Engineer: The target is the biotin carboxyl carrier protein of acetyl-CoA carboxylase from Acetobacteraceae.

Target sequence: MTVDLERITILMDRMHALGIAELEYTHGDEHVRLVRDTSPPASPAPGTVPAATPDVPPSPLPAPAPTSCTITATMHGQFYASPTPGGAPFVTAGSVVAQGQPLYILEVMKTLTRVEAEFPCTIVAILCENGQAVEPGTELFTVERRDA

Starting binder: SGVFYRDGIRVELGRTNLTIEEARNMTKRRYKVERELKKEKIGDVTMYLWEAGDNLIVFLGYEKKNAHMSARRDKDEERAYVIADLFIQVVNN

Computed backbone of the complex, before any changes:
């Protein structure tokens, strides 16, 4: 483990010594964020999100487009189509996408994950905006699969 | 992932697959960076020094080790080099 207790302790000591308010450290895929606390009481657990269970009607698929499908979110978080403020998104409508190609970033509790295409496809529509809150089942993209 | 408190610091653990470039850009978004004051190579580490309101943000990238660090504090450019040294020590130990 490349972000271990010993390293975290060193970082905490140096945050105090140098007056650092926030520090983030990543090595490989391991990430730590340290915040000098002004208030631990923070919010009551954010687990009281009203369960807006999506009443998703069944998607009637038109017969002439058998490869059409939707990419949905698997976790709660914030969606970002672009890693750069005001910059180009990873994909746009009409983009031909290979398996493994980045599609969006999902922020879950301040942790950021680049989500990649699981199959080759063409983007038909992007259904979310940068910073939009999403939950499991939220539709993110309409695509045409190209692996069948 | 987890969250705990120690010595007045909230510690948040997680995993990420962002490249250093992606992480750099998301850091600029998070702190609403207004301008770049300095970009400097210190050995194999690239240091960015940014201004965001009353804060200085230091971002350090080390491609060969697949590591990066960011730090936010008030305006004191000289401490950026101390933070860079900290990053190098932590990455190499």
């Amino acid at each position: 483990m490349t972000v271990d207790l010993e390293r975290i302790t060193i970082l905490m000591d140096r945050m105090h010594a140098l007056g650092i308010a926030e520090l983030e450290y990543t090595h490989g895929d391991e990430h730590v964020r340290l915040v000098r606390d002004t208030s631990p009481p923070a919010s009551p657990a954010p687990g009281t999100v009203p369960a807006a269970t999506p009443d998703v009607p069944p998607s009637p698929l038109p017969a002439p487009a058998p490869t059409s499908c939707t990419i949905t979110a698997t976790m709660h978080g914030q969606f970002y189509a672009s890693p750069t403020p005001g910059g180009a998104p990873f994909v746009t409508a009409g983009s031909v996408v290979a398996q493994g190609q980045p599609l969006y970033i999902l922020e879950v509790m301040k942790t950021l994950t680049r989500v990649e295409a699981e199959f080759p496809c063409t983007i038909v529509a992007i259904l979310c905006e940068n910073g939009q809150a999403v939950e499991p089942g939220t539709e993110l993209f309409t695509v045409e699969r190209r692996d069948a | 992932s987890g969250v705990f408190y120690r010595d007045g610091i909230r510690v948040e653990l997680g995993r990420t697959n962002l490249t250093i470039e992606e992480a750099r850009n998301m850091t600029k978004r998070r702190y609403k960076v207004e301008r770049e004051l300095k970009k400097e190579k210190i050995g194999d580490v690239t240091m960015y020094l940014w201004e965001a309101g009353d804060n200085l943000i230091v971002f350090l990238g080390y491609e060969k080790k697949n590591a990066h660090m960011s730090a936010r504090r008030d305006k004191d450019e000289e401490r950026a080099y101390v933070i860079a040294d900290l990053f190098i020590q932590v990455v190499n130990n």

All structures and effects on binding here are computed, not measured.

The first trial is Glu12Val/Glu77Lys. Binder Glu12 pairs backbones and forms a salt bridge with target Arg33; helical Glu77 has no steady contact. Keep or drop?

Analyst: Keep it; predicted binding improves, making this the working design. Val12 retains only the backbone bond, while binder Arg30 gains a salt bridge to target Glu107. That may help, but neither substitution is isolated.

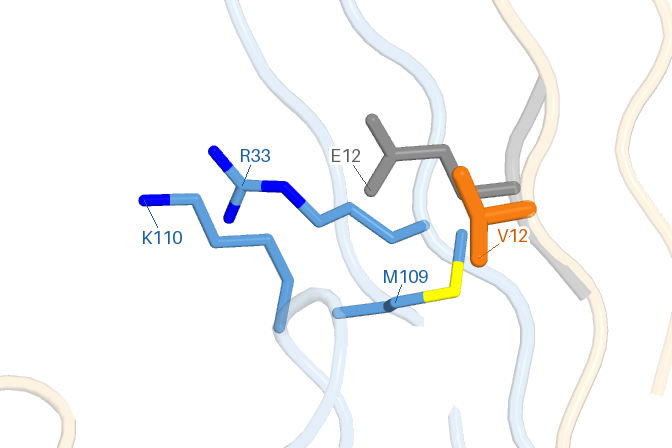
Glu12Val, with the old side chain gray, the new one orange, and target Arg33, Met109 and Lys110 blue. Each close-up shows one of several predicted models, with close polar atoms joined by dashes; the text follows the consensus of the predictions, so the two can differ.

Engineer: In Met69Glu/Arg79Lys, the strand methionine lies against target Leu23 and Tyr25, and the helical arginine grazes target Leu18. Gain, loss or neutral?

Analyst: A large predicted loss. No reliable pose emerges; burying a charge against hydrophobic residues is a plausible cause.

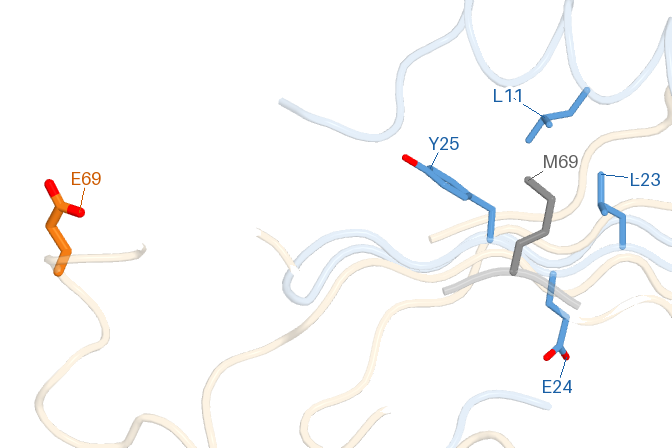
Met69Glu overlaid on the earlier pose, with target Leu11, Leu23, Glu24 and Tyr25.

Engineer: Should Glu22Arg/Arg29Lys help? In the binder's first helix, Glu22 forms a salt bridge with target Arg114, while Arg29 contacts target Tyr80 and the Ser82–Pro85 loop.

Analyst: No, it should hinder engagement. Both positions lose those partners and the pose shifts. Charge reversal beside target Arg114 and lysine's more limited hydrogen bonding may both matter.

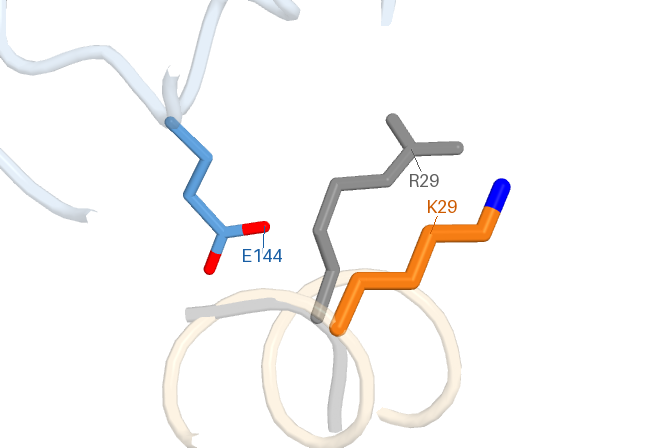
Arg29Lys near target Glu144, with the old binder overlaid on the new pose.

Engineer: Would you keep Leu13Pro/Gly14Pro? On the binder's second strand, the leucine touches target Val32 and the glycine pairs with target His31.

Analyst: Drop it; modelled binding suffers badly. Both interactions go, Pro14 merely brushes target His31, and the binder moves. Proline lacks a backbone NH and probably disrupts the strand pairing.

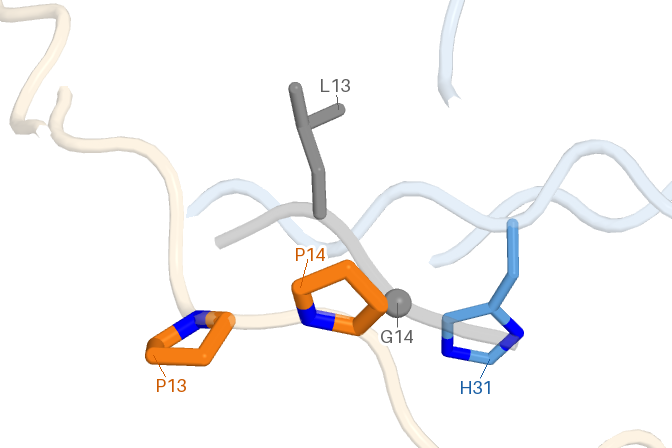
Leu13Pro/Gly14Pro near target His31, with the old binder overlaid on the new pose.

Engineer: How would you label Glu22Ser/Tyr31Lys? Binder Glu22 bridges to target Arg114, and binder Tyr31, on the same helix, hydrogen-bonds to the target's own Glu22.

Analyst: A predicted loss. Lys31 gains a salt bridge to target Glu22, but Ser22 has no steady partner and the pose shifts. Both replacements of binder Glu22 accompany lost Arg114 contacts, suggesting it anchors this region.

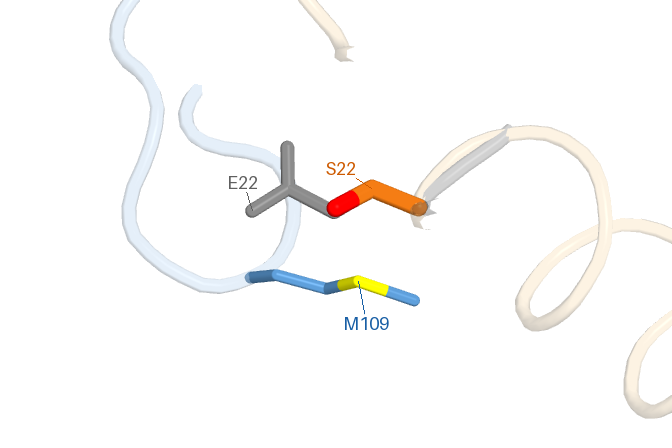
Glu22Ser near target Met109, with the old binder overlaid on the new pose.

Engineer: Would Asn17Tyr/Arg72Lys help? The loop asparagine hydrogen-bonds to target Arg114; the strand arginine pairs with target Ala21 and Glu22, forming a salt bridge with the latter.

Analyst: No, weaker engagement is expected. Lys72 preserves its contacts, but Tyr17 only skims target Lys110, and binder Leu18 loses packing. The loop change looks the likelier cause.

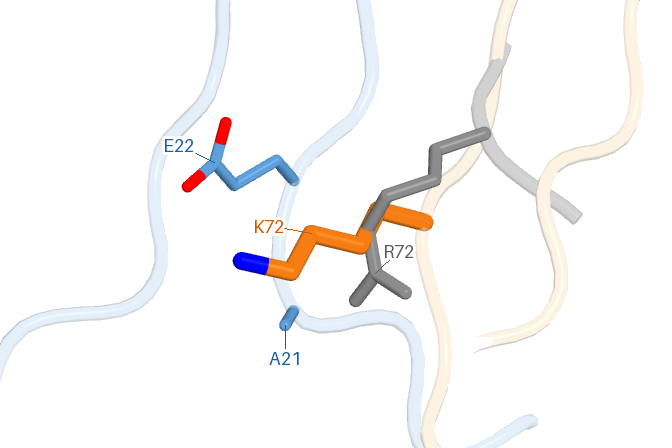
Arg72Lys with target Ala21 and Glu22.

Engineer: Keep or drop Ala71His/Val90Tyr? The strand alanine meets target Ile20, and the helical valine meets target Arg7 and Tyr25.

Analyst: Drop it; predicted binding falls sharply. His71 adds target Leu23 and Tyr90 adds target Leu11, but binder Leu86 loses Leu11 and binder Asn93 loses its bond to Arg7. The bulkier residues may crowd this patch.

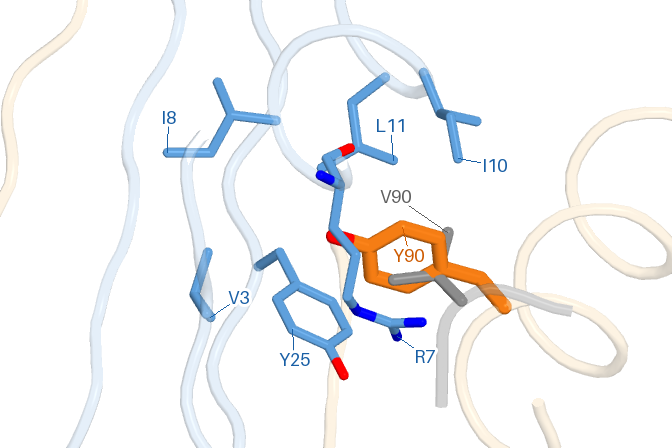
Val90Tyr among target residues including Arg7, Leu11 and Tyr25.

Engineer: Is Asn25Pro/Arg72Tyr a gain, loss or neutral? The helical asparagine hydrogen-bonds to target Thr84, and the arginine bridges to target Glu22.

Analyst: A computed loss. Pro25 rests on target Pro83 and Thr84 without that bond, and Tyr72 keeps its backbone pairing without the salt bridge. Either loss, or helix strain from proline, could be responsible.

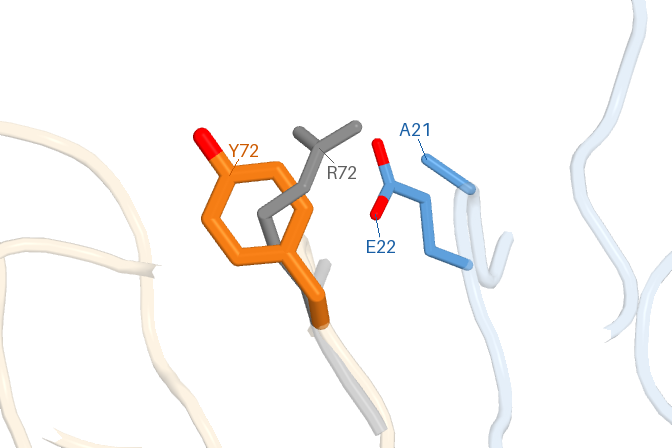
Arg72Tyr with target Ala21 and Glu22.

Engineer: Do you expect Gly14Arg/Leu86Phe to help? The glycine pairs with target His31; the helical leucine sits against target Leu11 and Arg14.

Analyst: No, it should hinder binding. Both new side chains add packing, yet the pose shifts and hydrogen bonds to target His16 and Leu112 disappear. Extra bulk may displace the binder.

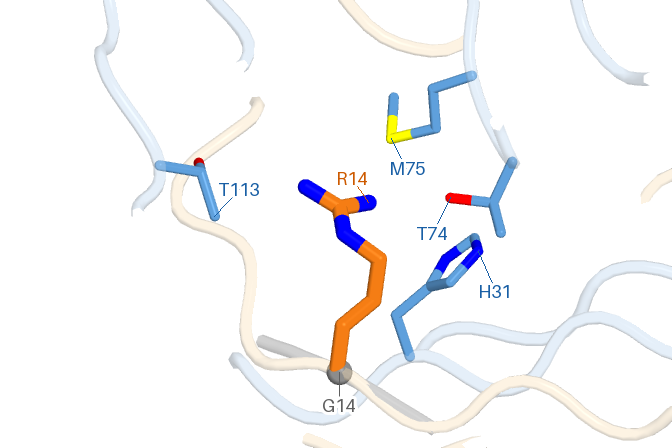
Gly14Arg near target His31, Thr74, Met75 and Thr113, with the old binder overlaid on the new pose.

Engineer: Would you keep Arg15Phe/Thr19Ser? The strand arginine forms a salt bridge with target Asp29; the loop threonine grazes target Arg114.

Analyst: Drop it; predicted binding suffers. Ser19 still grazes Arg114, while Phe15 touches Asp29 without complementing its charge, the likelier cost.

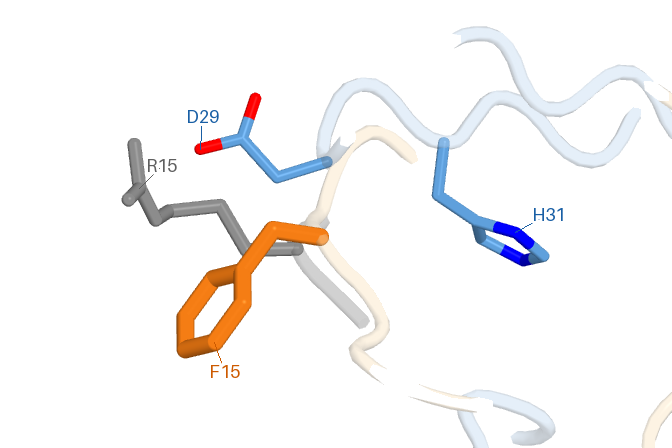
Arg15Phe with target Asp29 and His31.

Engineer: What label fits Arg15Pro/Arg30Phe? Binder Arg15 bridges to target Asp29, and helical Arg30 to target Glu24 and Glu107.

Analyst: A modelled loss. Pro15 has no steady contact, and Phe30 leans on target Arg33. These target acids probably favor positive partners, though proline may also distort the strand.

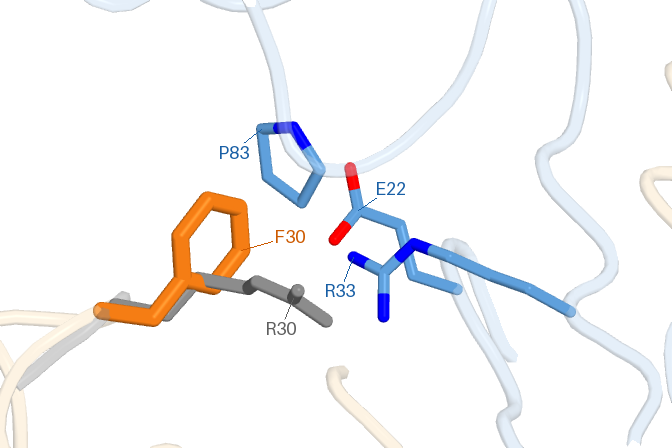
Arg30Phe near target Glu22, Arg33 and Pro83, with the old binder overlaid on the new pose.

Engineer: Should His68Asn/Phe87Ser help? The strand histidine pairs with and rests on target Thr26; the helical phenylalanine lies against target Tyr25.

Analyst: No, it is predicted to hinder binding severely. The binder cannot be placed reliably, so contacts offer no explanation, though serine could hardly replace the aromatic packing.

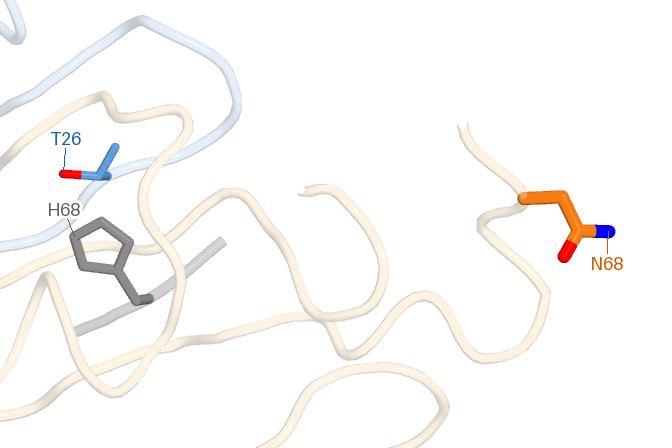
His68Asn overlaid on the earlier pose, with target Thr26.

Engineer: Keep or drop Arg10Leu/Ala67Gly, both on strands? The arginine pairs with target Val35 and bridges to Asp37; the alanine touches target His27.

Analyst: Drop it; computed binding is much weaker. Leu10 retains only the backbone bond, Gly67 just brushes target Thr26, and binder Lys65 loses its bond to His27. Lost charge and a looser strand may both contribute.

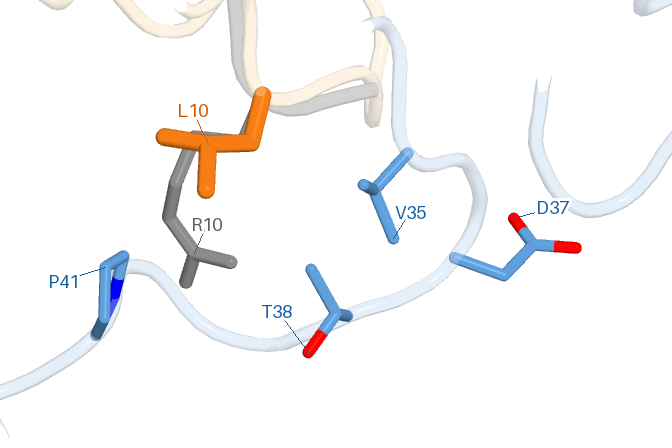
Arg10Leu with target Val35, Asp37, Thr38 and Pro41.

Engineer: Gain, loss or neutral for Asn66Asp/Arg73Tyr? At opposite ends of one binder strand, the asparagine pairs with target Gly28 and the arginine contacts target Ile20.

Analyst: A predicted gain, and this becomes the working design. Asp66 keeps the backbone bond, while Tyr73 lightly touches target Gly19 and Ile20. The contacts don't explain the improvement or single out either substitution.

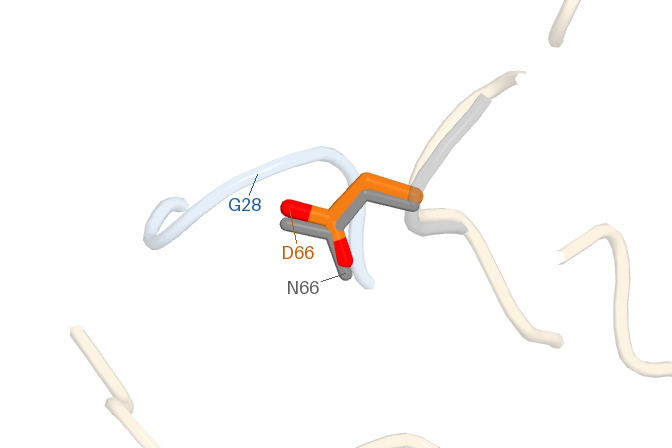
Asn66Asp with target Gly28.

Engineer: Would Thr16Phe/Arg72Glu help? The loop threonine bonds to the backbones of target Asp29 and Leu112 and touches His31; the arginine bridges to target Glu22.

Analyst: No, expected engagement drops steeply, with no dependable pose. Phenylalanine may not fit the threonine's site, and glutamate would probably repel target Glu22.

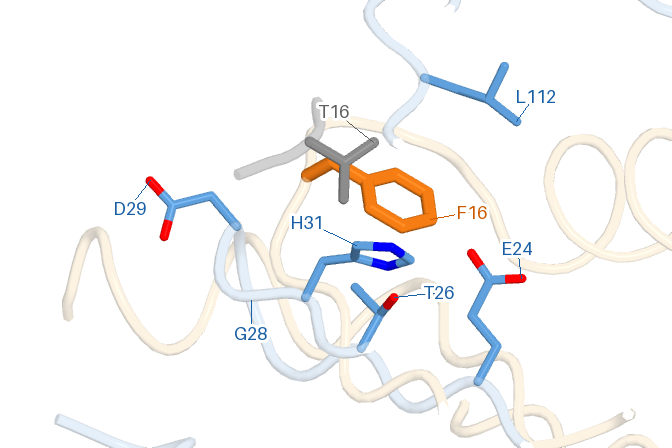
Thr16Phe overlaid on the earlier pose, with target residues including Asp29, His31 and Leu112.

Engineer: Would you keep Val11Ile/Gly14Ser? The strand valine contacts target Ile8 and Leu34, and the glycine pairs with target His31.

Analyst: Either way; predicted binding hardly shifts, so the working design stays. Ile11 adds target Met12, while Ser14 keeps the pairing and reaches target Thr111. Modest enlargement seems tolerated here.

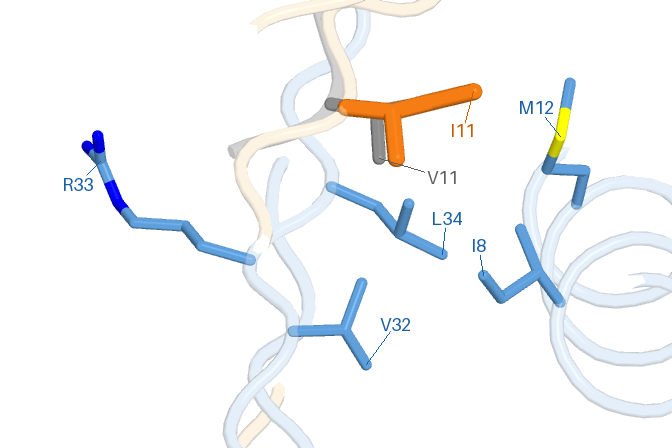
Val11Ile with target residues including Ile8, Met12 and Leu34.

Engineer: Which design is best overall?

Analyst: The one carrying Glu12Val/Asn66Asp/Arg73Tyr/Glu77Lys, with a confidently modelled interface and better predicted binding than the start.

Its sequence: SGVFYRDGIRVVLGRTNLTIEEARNMTKRRYKVERELKKEKIGDVTMYLWEAGDNLIVFLGYEKKDAHMSARYDKDKERAYVIADLFIQVVNN

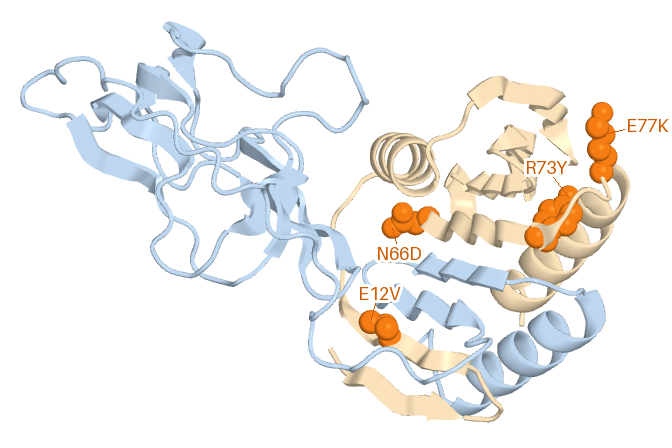
The final complex, with the target pale blue, the binder pale orange and the substituted side chains as orange spheres.

Engineer: What does this target want from a binder?

Analyst: The predictions favor two binder strands, around positions 10–15 and 66–72, pairing with the target's hairpin. They also favor fitted hydrophobic side chains: binder Ile9 and Val11 against target Leu34, Leu18 and Met26 against target Ile105 and Leu112, and Met69 and Phe87 against target Tyr25.

Around these, they favor complementary charges, with binder Arg15, Arg30 and Arg72 facing target Asp29, Glu107 and Glu22, and binder Glu22 facing target Arg114. Binder Thr16, Asn17 and Arg29 supply hydrogen bonds to the target's backbone.

Because the substitutions come in pairs, individual roles remain inferences. Still, the predictions argue against prolines in the pairing strands, charge at binder position 69, reversed charges at salt bridges, and much bulkier residues in already packed sites, even when they add contacts.